# A nanobody against a Mytilus B box protein

The target is a B box-type domain-containing protein from the mussel Mytilus, possibly a single domain of it.

Target sequence: MASSKPIPCGPCQEGKVKTKADIWCYNCDEGLCSTCSGHHKRSKGTRDHKTIDIKCYKPSIVAIKTECDKHGQQLNLYCPSHLMPCCDQCISTSHSKCTGIKSLASVVEKTKIEKSTQSVQKQIDSIKYFLDKLINNKSKNIKRSEQENDNIKELIHEIQGHK

Starting nanobody (VHH): QVQLQESGGGLVQPGSSLRLSCAASGFPFYRFEMHWVRQAPGKGPEWVSSIDHFNGETNYATSVKGRFSISRDNPSKTLYLQMNSLRPEDSAVYYCAALRFQLLGGGLYAPFYRGQGTQVTVSS

In silico complex, binder last:
Amino acid sequence: MASSKPIPCGPCQEGKVKTKADIWCYNCDEGLCSTCSGHHKRSKGTRDHKTIDIKCYKPSIVAIKTECDKHGQQLNLYCPSHLMPCCDQCISTSHSKCTGIKSLASVVEKTKIEKSTQSVQKQIDSIKYFLDKLINNKSKNIKRSEQENDNIKELIHEIQGHK
Amino acid sequence: QVQLQESGGGLVQPGSSLRLSCAASGFPFYRFEMHWVRQAPGKGPEWVSSIDHFNGETNYATSVKGRFSISRDNPSKTLYLQMNSLRPEDSAVYYCAALRFQLLGGGLYAPFYRGQGTQVTVSS
């Protein structure tokens, strides 16, 4: 079943504001608060995403508890055969024939690296979006030379080439 | 809605090859590590293989290493398992599973999705 802690809003957490999610978006694999949900439903890129009320979200998400219910020991391992966390005593007993057991400490480290990489990619995407808006705005005003437009396009190309 | 649909199973003779596929939809496939897990009648589930989403690293259970090859194609959202030199003990229902560890609100979460499975039978 769901964790005792509320699921946070992903976009708000990225902006360092703690809010709780009101919905879950399967396409984005994250929770959204009421404000971010409203934006999500209005944006062309995300309005067709499949969402569910956070209260109705099925337990396909397993919160990793700190202690094993069966043995009272620290949950420090994950069993991919059963798709569940386990402790050292579980490996000696109910999971003794299971293979592919992973360290949760290693999983946490990998998850932190991925989160940092994702944050950098989002910053790159924001810069690309901003530059595209600058090009579009200058085209509408018809006040700048064709040379300036060409220079902006060349800059965008170079940025995309170095990503 | 999330879907994982396995295919490619069947009845084959020992020594034969099969290629399993798992078509995924409804979630960002490229962010999930993908697994094959099998279960024979009367047995517990047995992890077979995985492929990492971050660097593409593959891992195999000792019982299948050298005979099976896992791969993924992120554009088509499809996971594969090439099974060579099949043995009677490889007979099982093979499940595709998608797993993503996340740090949310100070907790570690592991959302997972699993398909309905495809039957592989290797009979002498």

Residues are numbered sequentially along each chain, without an antibody scheme. All structures and outcomes here are computed predictions, plausible but untested by experiment.

## The site

The binder's CDR3 runs alongside the target segment from Ser60 to Ile64, pairing with it through backbone hydrogen bonds. Its side chains meet a largely nonpolar target surface that includes Ile61, Ile64, Tyr78, Leu83, Val107 and Val108.

Around this patch, binder Arg100 forms a salt bridge with target Asp29, while Asp52 and His53 of CDR2 engage target Lys110 and Glu114 on a helix. The framework also takes part, with binder Pro45 and Trp47 resting on the target loop around Ser81.

## Round 1: Y109H + A110V + P111A

These three neighbouring CDR3 replacements are predicted to impair binding, and the start remains the running best. All lie along the target strand, where binder Tyr109 covers Ile61 and Ala63, binder Ala110 pairs with the Val62 backbone, and binder Pro111 touches Ile61.

The variant cannot be placed reliably. Reduced nonpolar surface or an awkward branched valine could be responsible.

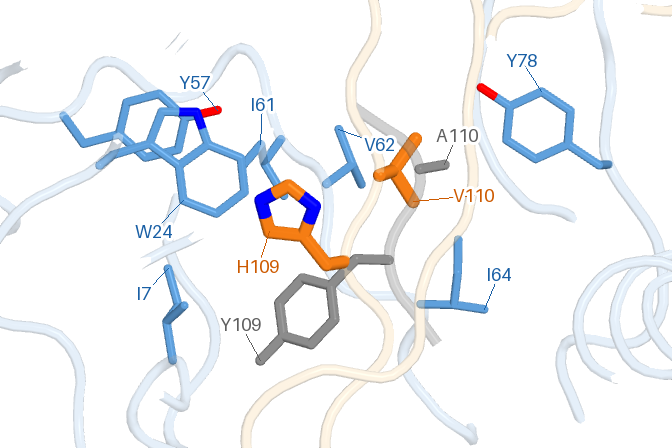
Y109H and A110V are laid onto the earlier pose, with old side chains gray, new ones orange and target residues, including Ile61, Val62 and Tyr78, blue. Throughout, dashed lines are the polar contacts of just the one model drawn; the text counts only contacts that most of the models share.

## Round 2: F54H + L108Y

Predicted affinity is far lower with F54H + L108Y, and both are discarded. Phe54 of CDR2 lies against target Glu114. Leu108 of CDR3 fits against target Ile64 and Val108 and makes a backbone hydrogen bond with Ile64.

No dependable pose emerges. A bulky tyrosine might disrupt that pairing, although the histidine may also contribute.

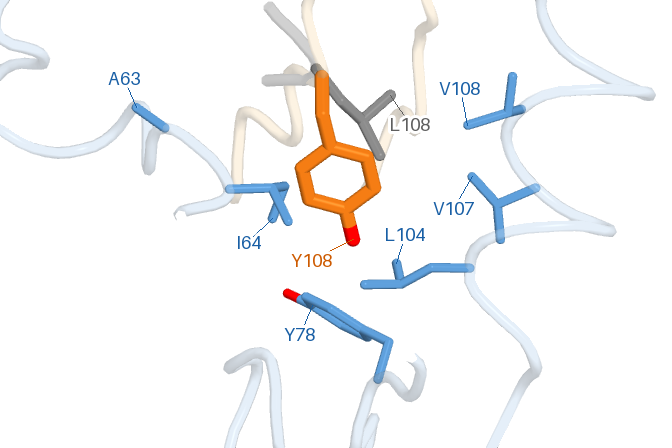
L108Y is superimposed on the earlier pose near target Ile64, Val107 and Val108.

## Round 3: A110S

A110S alone is predicted to improve binding and gives a new running best. This CDR3 residue keeps its backbone bond to target Val62, while its packing shifts from target Tyr78 to Ile64.

The slightly larger side chain may sit more snugly beside the strand. No new hydrogen bond appears, so the result need not imply a preference for polarity.

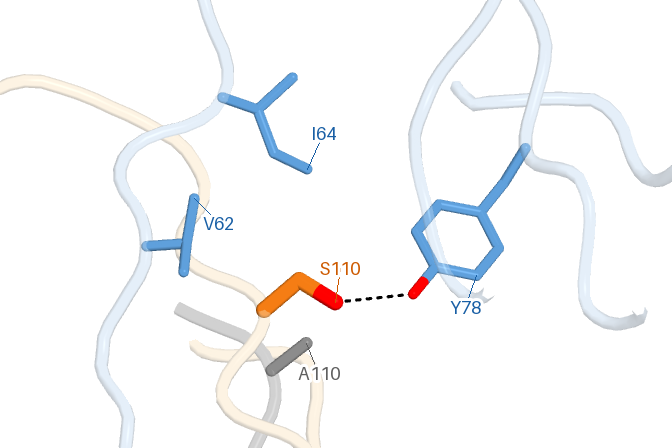
A110S is shown with target Val62, Ile64 and Tyr78.

## Round 4: D52E + F101A

The pair D52E + F101A is predicted to impair binding severely and is dropped. In the running best, binder Asp52 forms a salt bridge with target Lys110, and binder Phe101 lies against target Tyr78 and Val107.

Glutamate preserves the charge, whereas alanine removes an entire ring from the nonpolar patch. The missing ring is therefore the likelier cause, but the replacements are not separated and the variant's pose is uncertain.

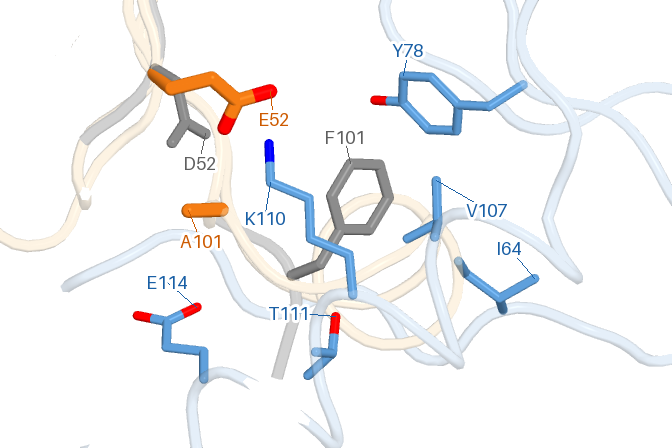
F101A and D52E are overlaid on the earlier pose with target Tyr78, Val107 and Lys110.

## Round 5: S110L + F112I

With S110L + F112I, predicted affinity is essentially unchanged, so the running best stands. Binder Leu110 reaches both target Ile64 and Tyr78 but lacks the backbone bond to Val62. Binder Ile112 retains the contact with target Leu83 and adds a backbone hydrogen bond to Ser60.

Elsewhere, binder Tyr109 gains contact with target Val62, while binder Trp47 lets go of target Thr99. Gains and losses may cancel.

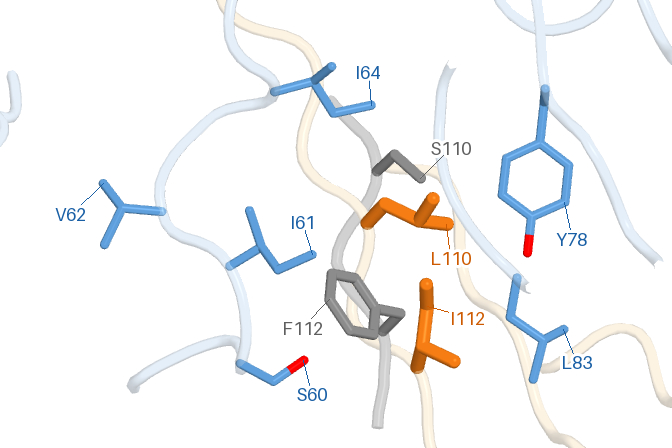
S110L and F112I appear beside target Ser60, Val62, Ile64, Tyr78 and Leu83.

## Round 6: L108F

On its own, L108F gives much lower predicted affinity and is rejected. The binder loses the leucine that fitted against target Ile64 and Val108, and no longer has a well-defined position.

Phenylalanine is also hydrophobic, which suggests that shape matters here. A broad, rigid ring may not fit while the backbones stay paired, a reading consistent with the tyrosine in round 2.

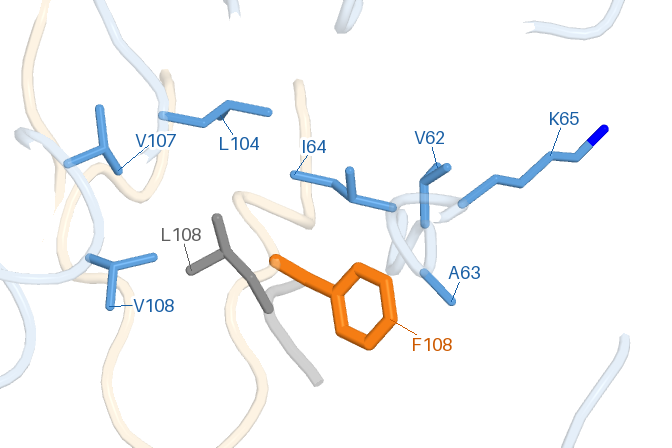
L108F is placed on the earlier pose among target Ile64, Leu104, Val107 and Val108.

## Round 7: L108I + S110E + F112M

Together these replacements are predicted to impair binding greatly, and none is kept. They alter both CDR3 residues that pair with the backbone of target Ile64 and Val62, as well as the one covering target Leu83.

Without a trustworthy pose, the cause remains open. Glutamate brings charge to a nonpolar surface, and isoleucine branches closer to the backbone than leucine does.

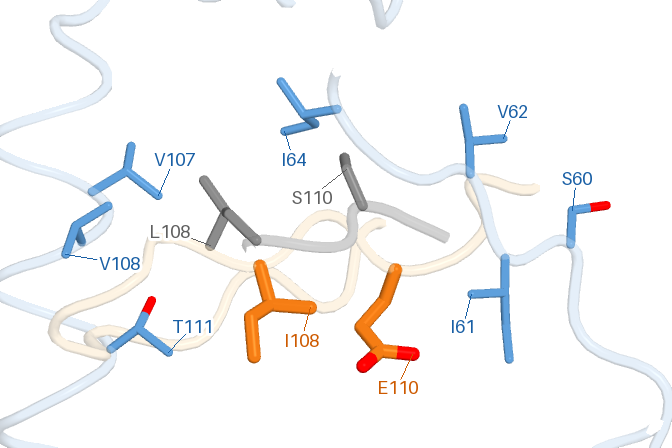
L108I and S110E are laid onto the earlier pose near target Val62, Ile64 and Val108.

## Round 8: F54L + Q102L + F112I

Predicted affinity is higher with F54L + Q102L + F112I, and all three join Ser110 in the running best. Binder residue 102 trades a hydrogen bond to target Asp29 for packing against Trp24. Binder Leu54 still touches target Glu114, though no longer Ile113 or Thr117, and binder Ile112 stays on target Leu83.

Covering the tryptophan may outweigh the losses, which include binder Trp47's backbone bond to target Thr99. No single replacement can be credited.

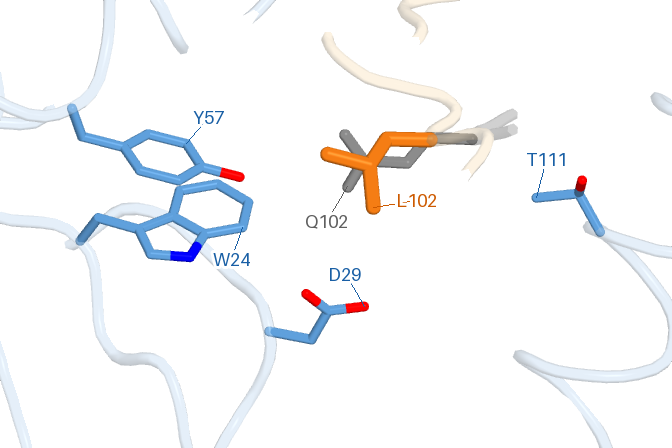
Q102L is shown with target Trp24, Asp29 and Tyr57.

## Round 9: H53N + S110L

H53N + S110L is predicted to impair binding sharply and is not carried forward. Beforehand, binder His53 hydrogen-bonds to target Glu114 and binder Ser110 pairs with target Val62. Afterwards, the arrangement is too uncertain to read.

Leucine at 110 was tolerated in round 5, so suspicion falls on the shorter asparagine, which may fail to reach the glutamate. The differing backgrounds make this tentative.

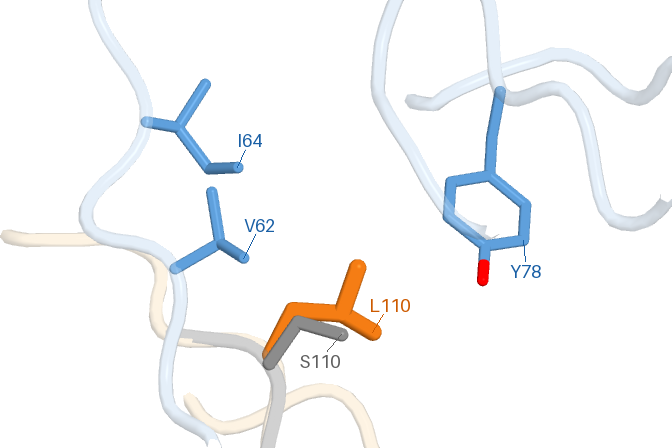
S110L appears with target Val62, Ile64 and Tyr78.

## Round 10: L54I + P111R + I112V

This combination leaves predicted affinity about level, and the running best is retained. Binder Arg111 keeps proline's contact with target Ile61, adding a salt bridge to Asp29 and hydrogen bonds to Tyr57 and Ser60. Binder Ile54 shifts from target Glu114 to Lys110, while binder Val112 remains on target Leu83.

However, binder Leu102 and Leu104 both leave target Trp24. The new polar bonds, which carry a cost in displaced water, may only offset that lost packing.

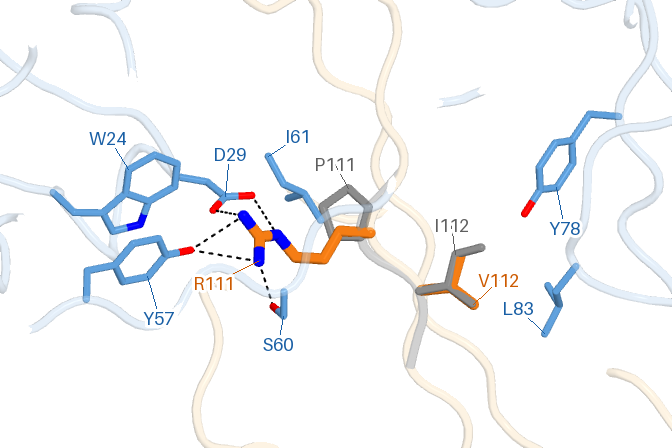
P111R and I112V are shown near target Asp29, Tyr57, Ser60 and Leu83.

## Round 11: E33Y + H35F + L102M

Far lower predicted affinity follows E33Y + H35F + L102M, and the set is discarded. In CDR1, Glu33 forms a salt bridge with target Lys102, and His35 only grazes target Pro80. Leu102 of CDR3 rests on target Trp24.

Tyrosine cannot preserve the salt bridge, and the larger rings may crowd the interface. No reliable pose is available to distinguish these effects from that of methionine.

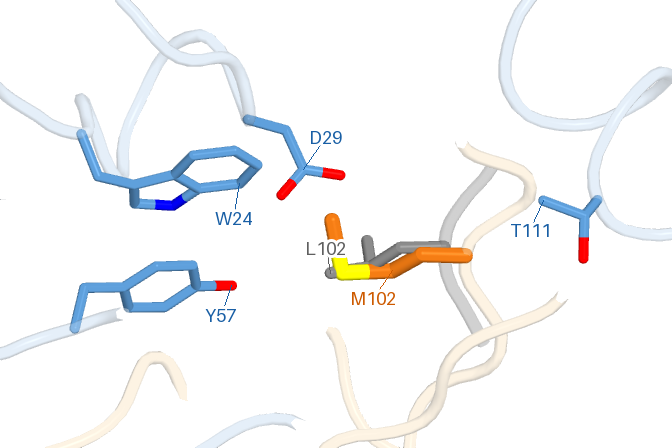
L102M is overlaid on the earlier pose beside target Trp24, Asp29 and Tyr57.

## Round 12: S110L + P111Q

S110L + P111Q is predicted to improve binding greatly, and the variant becomes the running best. Binder Leu110 keeps the backbone bond to target Val62 and extends its packing from Ile64 to Tyr78 and Pro85. Binder Gln111 holds the contact with target Ile61 and hydrogen-bonds to Ser60. Binder Arg31 also gains a salt bridge to target Asp29, and binder Phe101 reaches target Ile64.

Variants with Leu110 brought no gain in rounds 5 and 9, where proline followed it. Replacing that rigid neighbour may let leucine fill the space with the backbones still paired, although neither replacement is tested alone.

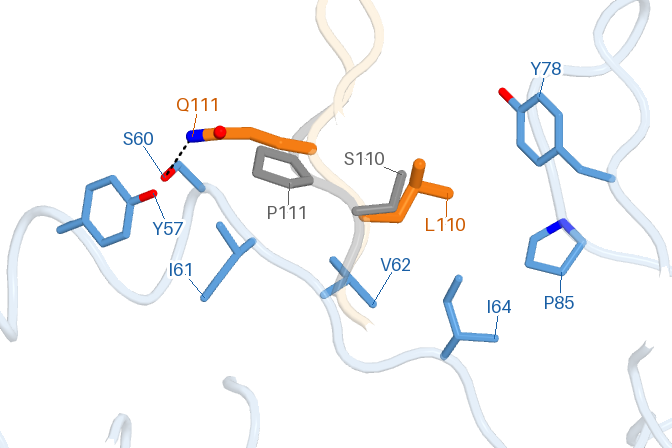
S110L and P111Q appear among target Ser60, Ile61, Ile64, Tyr78 and Pro85.

## Round 13: L110D

Predicted affinity is much lower with L110D, so leucine stays. The replacement exchanges the side chain covering target Ile64, Tyr78 and Pro85 for a short carboxylate, and the model finds no convincing complex.

Burying an unpartnered charge here is probably costly, as it may have been for glutamate in round 7.

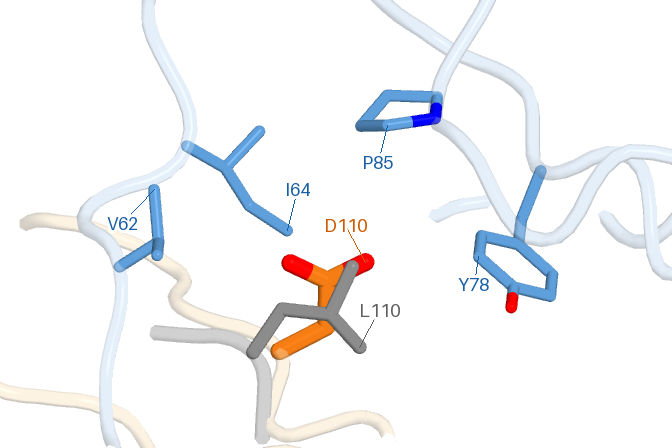
L110D is superimposed on the earlier pose near target Ile64, Tyr78 and Pro85.

## Round 14: L99M

The single replacement L99M is predicted to impair binding strongly and is rejected. Both side chains at this CDR3 position contact target Tyr78. Binder Arg100 and Gln111 gain hydrogen bonds to target Tyr57, while binder Leu102 loses target Trp24.

The flexible methionine may rearrange the loop, but these contacts do not explain so large a decline.

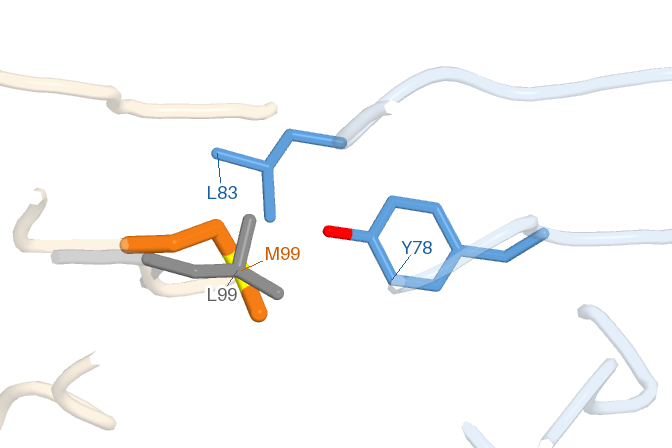
L99M is shown with target Tyr78 and Leu83.

## Round 15: R100D + F101M

With R100D + F101M, predicted affinity is far lower, and the running best is unchanged. Binder Arg100 pairs with target Asp29, and binder Phe101 nestles among target Ile64, Tyr78, Leu104 and Val107.

Aspartate would face a like charge, and methionine lacks the ring's broad surface. Either could account for the result, since the variant's placement is unresolved.

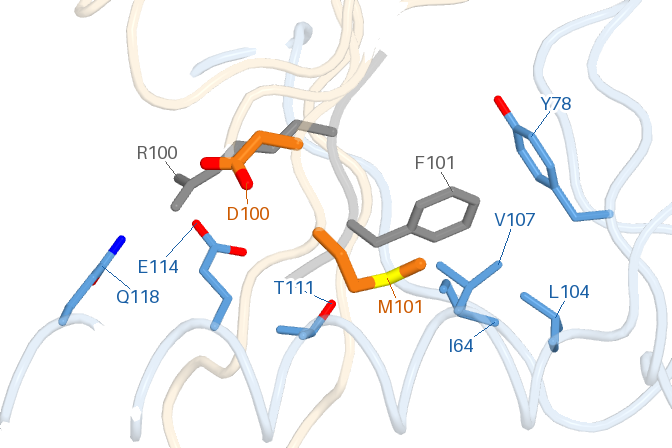
F101M and R100D appear with target Ile64, Tyr78, Leu104 and Val107.

## Round 16: Q111N

Q111N is predicted to impair binding by a wide margin, and glutamine is retained. Binder Asn111 still hydrogen-bonds to target Ser60, now also through that residue's backbone, and still touches Ile61. Its packing against Ser60 disappears, though binder Tyr113 gains such a contact, and binder Arg31 stops packing against target Asp29.

The shorter amide may strain the loop, but the contacts offer no clear reason for the size of the effect.

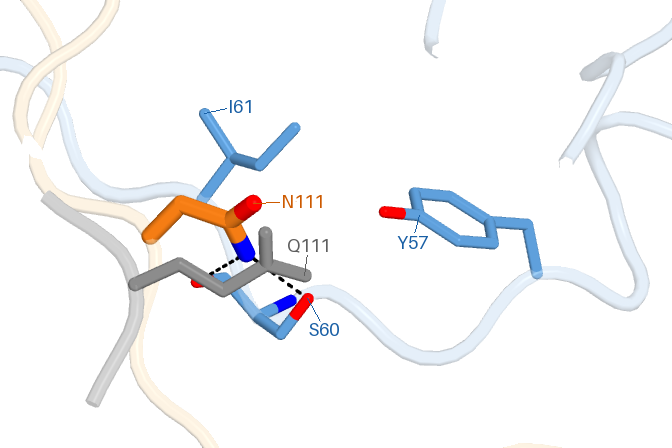
Q111N is shown beside target Tyr57, Ser60 and Ile61.

## The overall best design

The design from round 12 is the overall best, with far higher predicted affinity than the start. It carries F54L + Q102L + A110L + P111Q + F112I.

Final sequence: QVQLQESGGGLVQPGSSLRLSCAASGFPFYRFEMHWVRQAPGKGPEWVSSIDHLNGETNYATSVKGRFSISRDNPSKTLYLQMNSLRPEDSAVYYCAALRFLLLGGGLYLQIYRGQGTQVTVSS

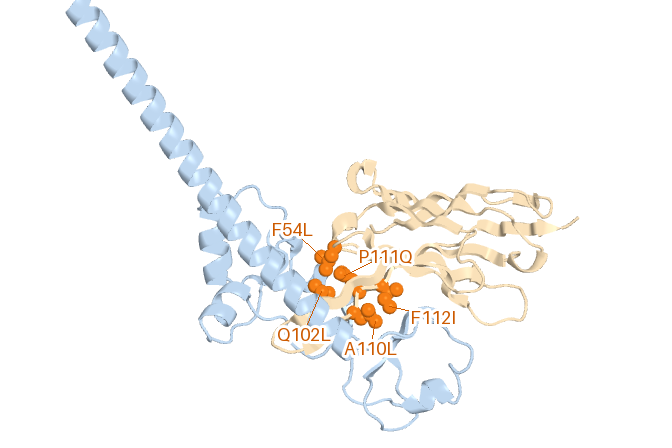
The whole final complex shows the target in pale blue, the binder in pale orange and the side chains that differ from the start as orange spheres.

## What this target wants from a binder

The predictions favor a CDR3 that pairs with the backbone of target Val62 and Ile64 and covers the adjoining nonpolar patch with well-fitted side chains. In the binder, this means leucine at 99 and 108, probably phenylalanine at 101, and leucine at 110 together with glutamine at 111. Binder Leu102 on target Trp24 belongs to a favored combination, while positions 54 and 112 appear to accept several hydrophobic residues.

Around that core, the favored designs keep binder Arg100 on target Asp29, binder Asp52 on target Lys110 and binder His53 on target Glu114, although these positions were only varied alongside others. They also keep the framework against the target's Ser81 loop.

The predictions disfavor aromatic rings at binder position 108, negative charge at 110 and probably at 100, methionine at 99 and asparagine at 111. Extra polar bonds bring no predicted gain in the variants that also give up packing on target Trp24.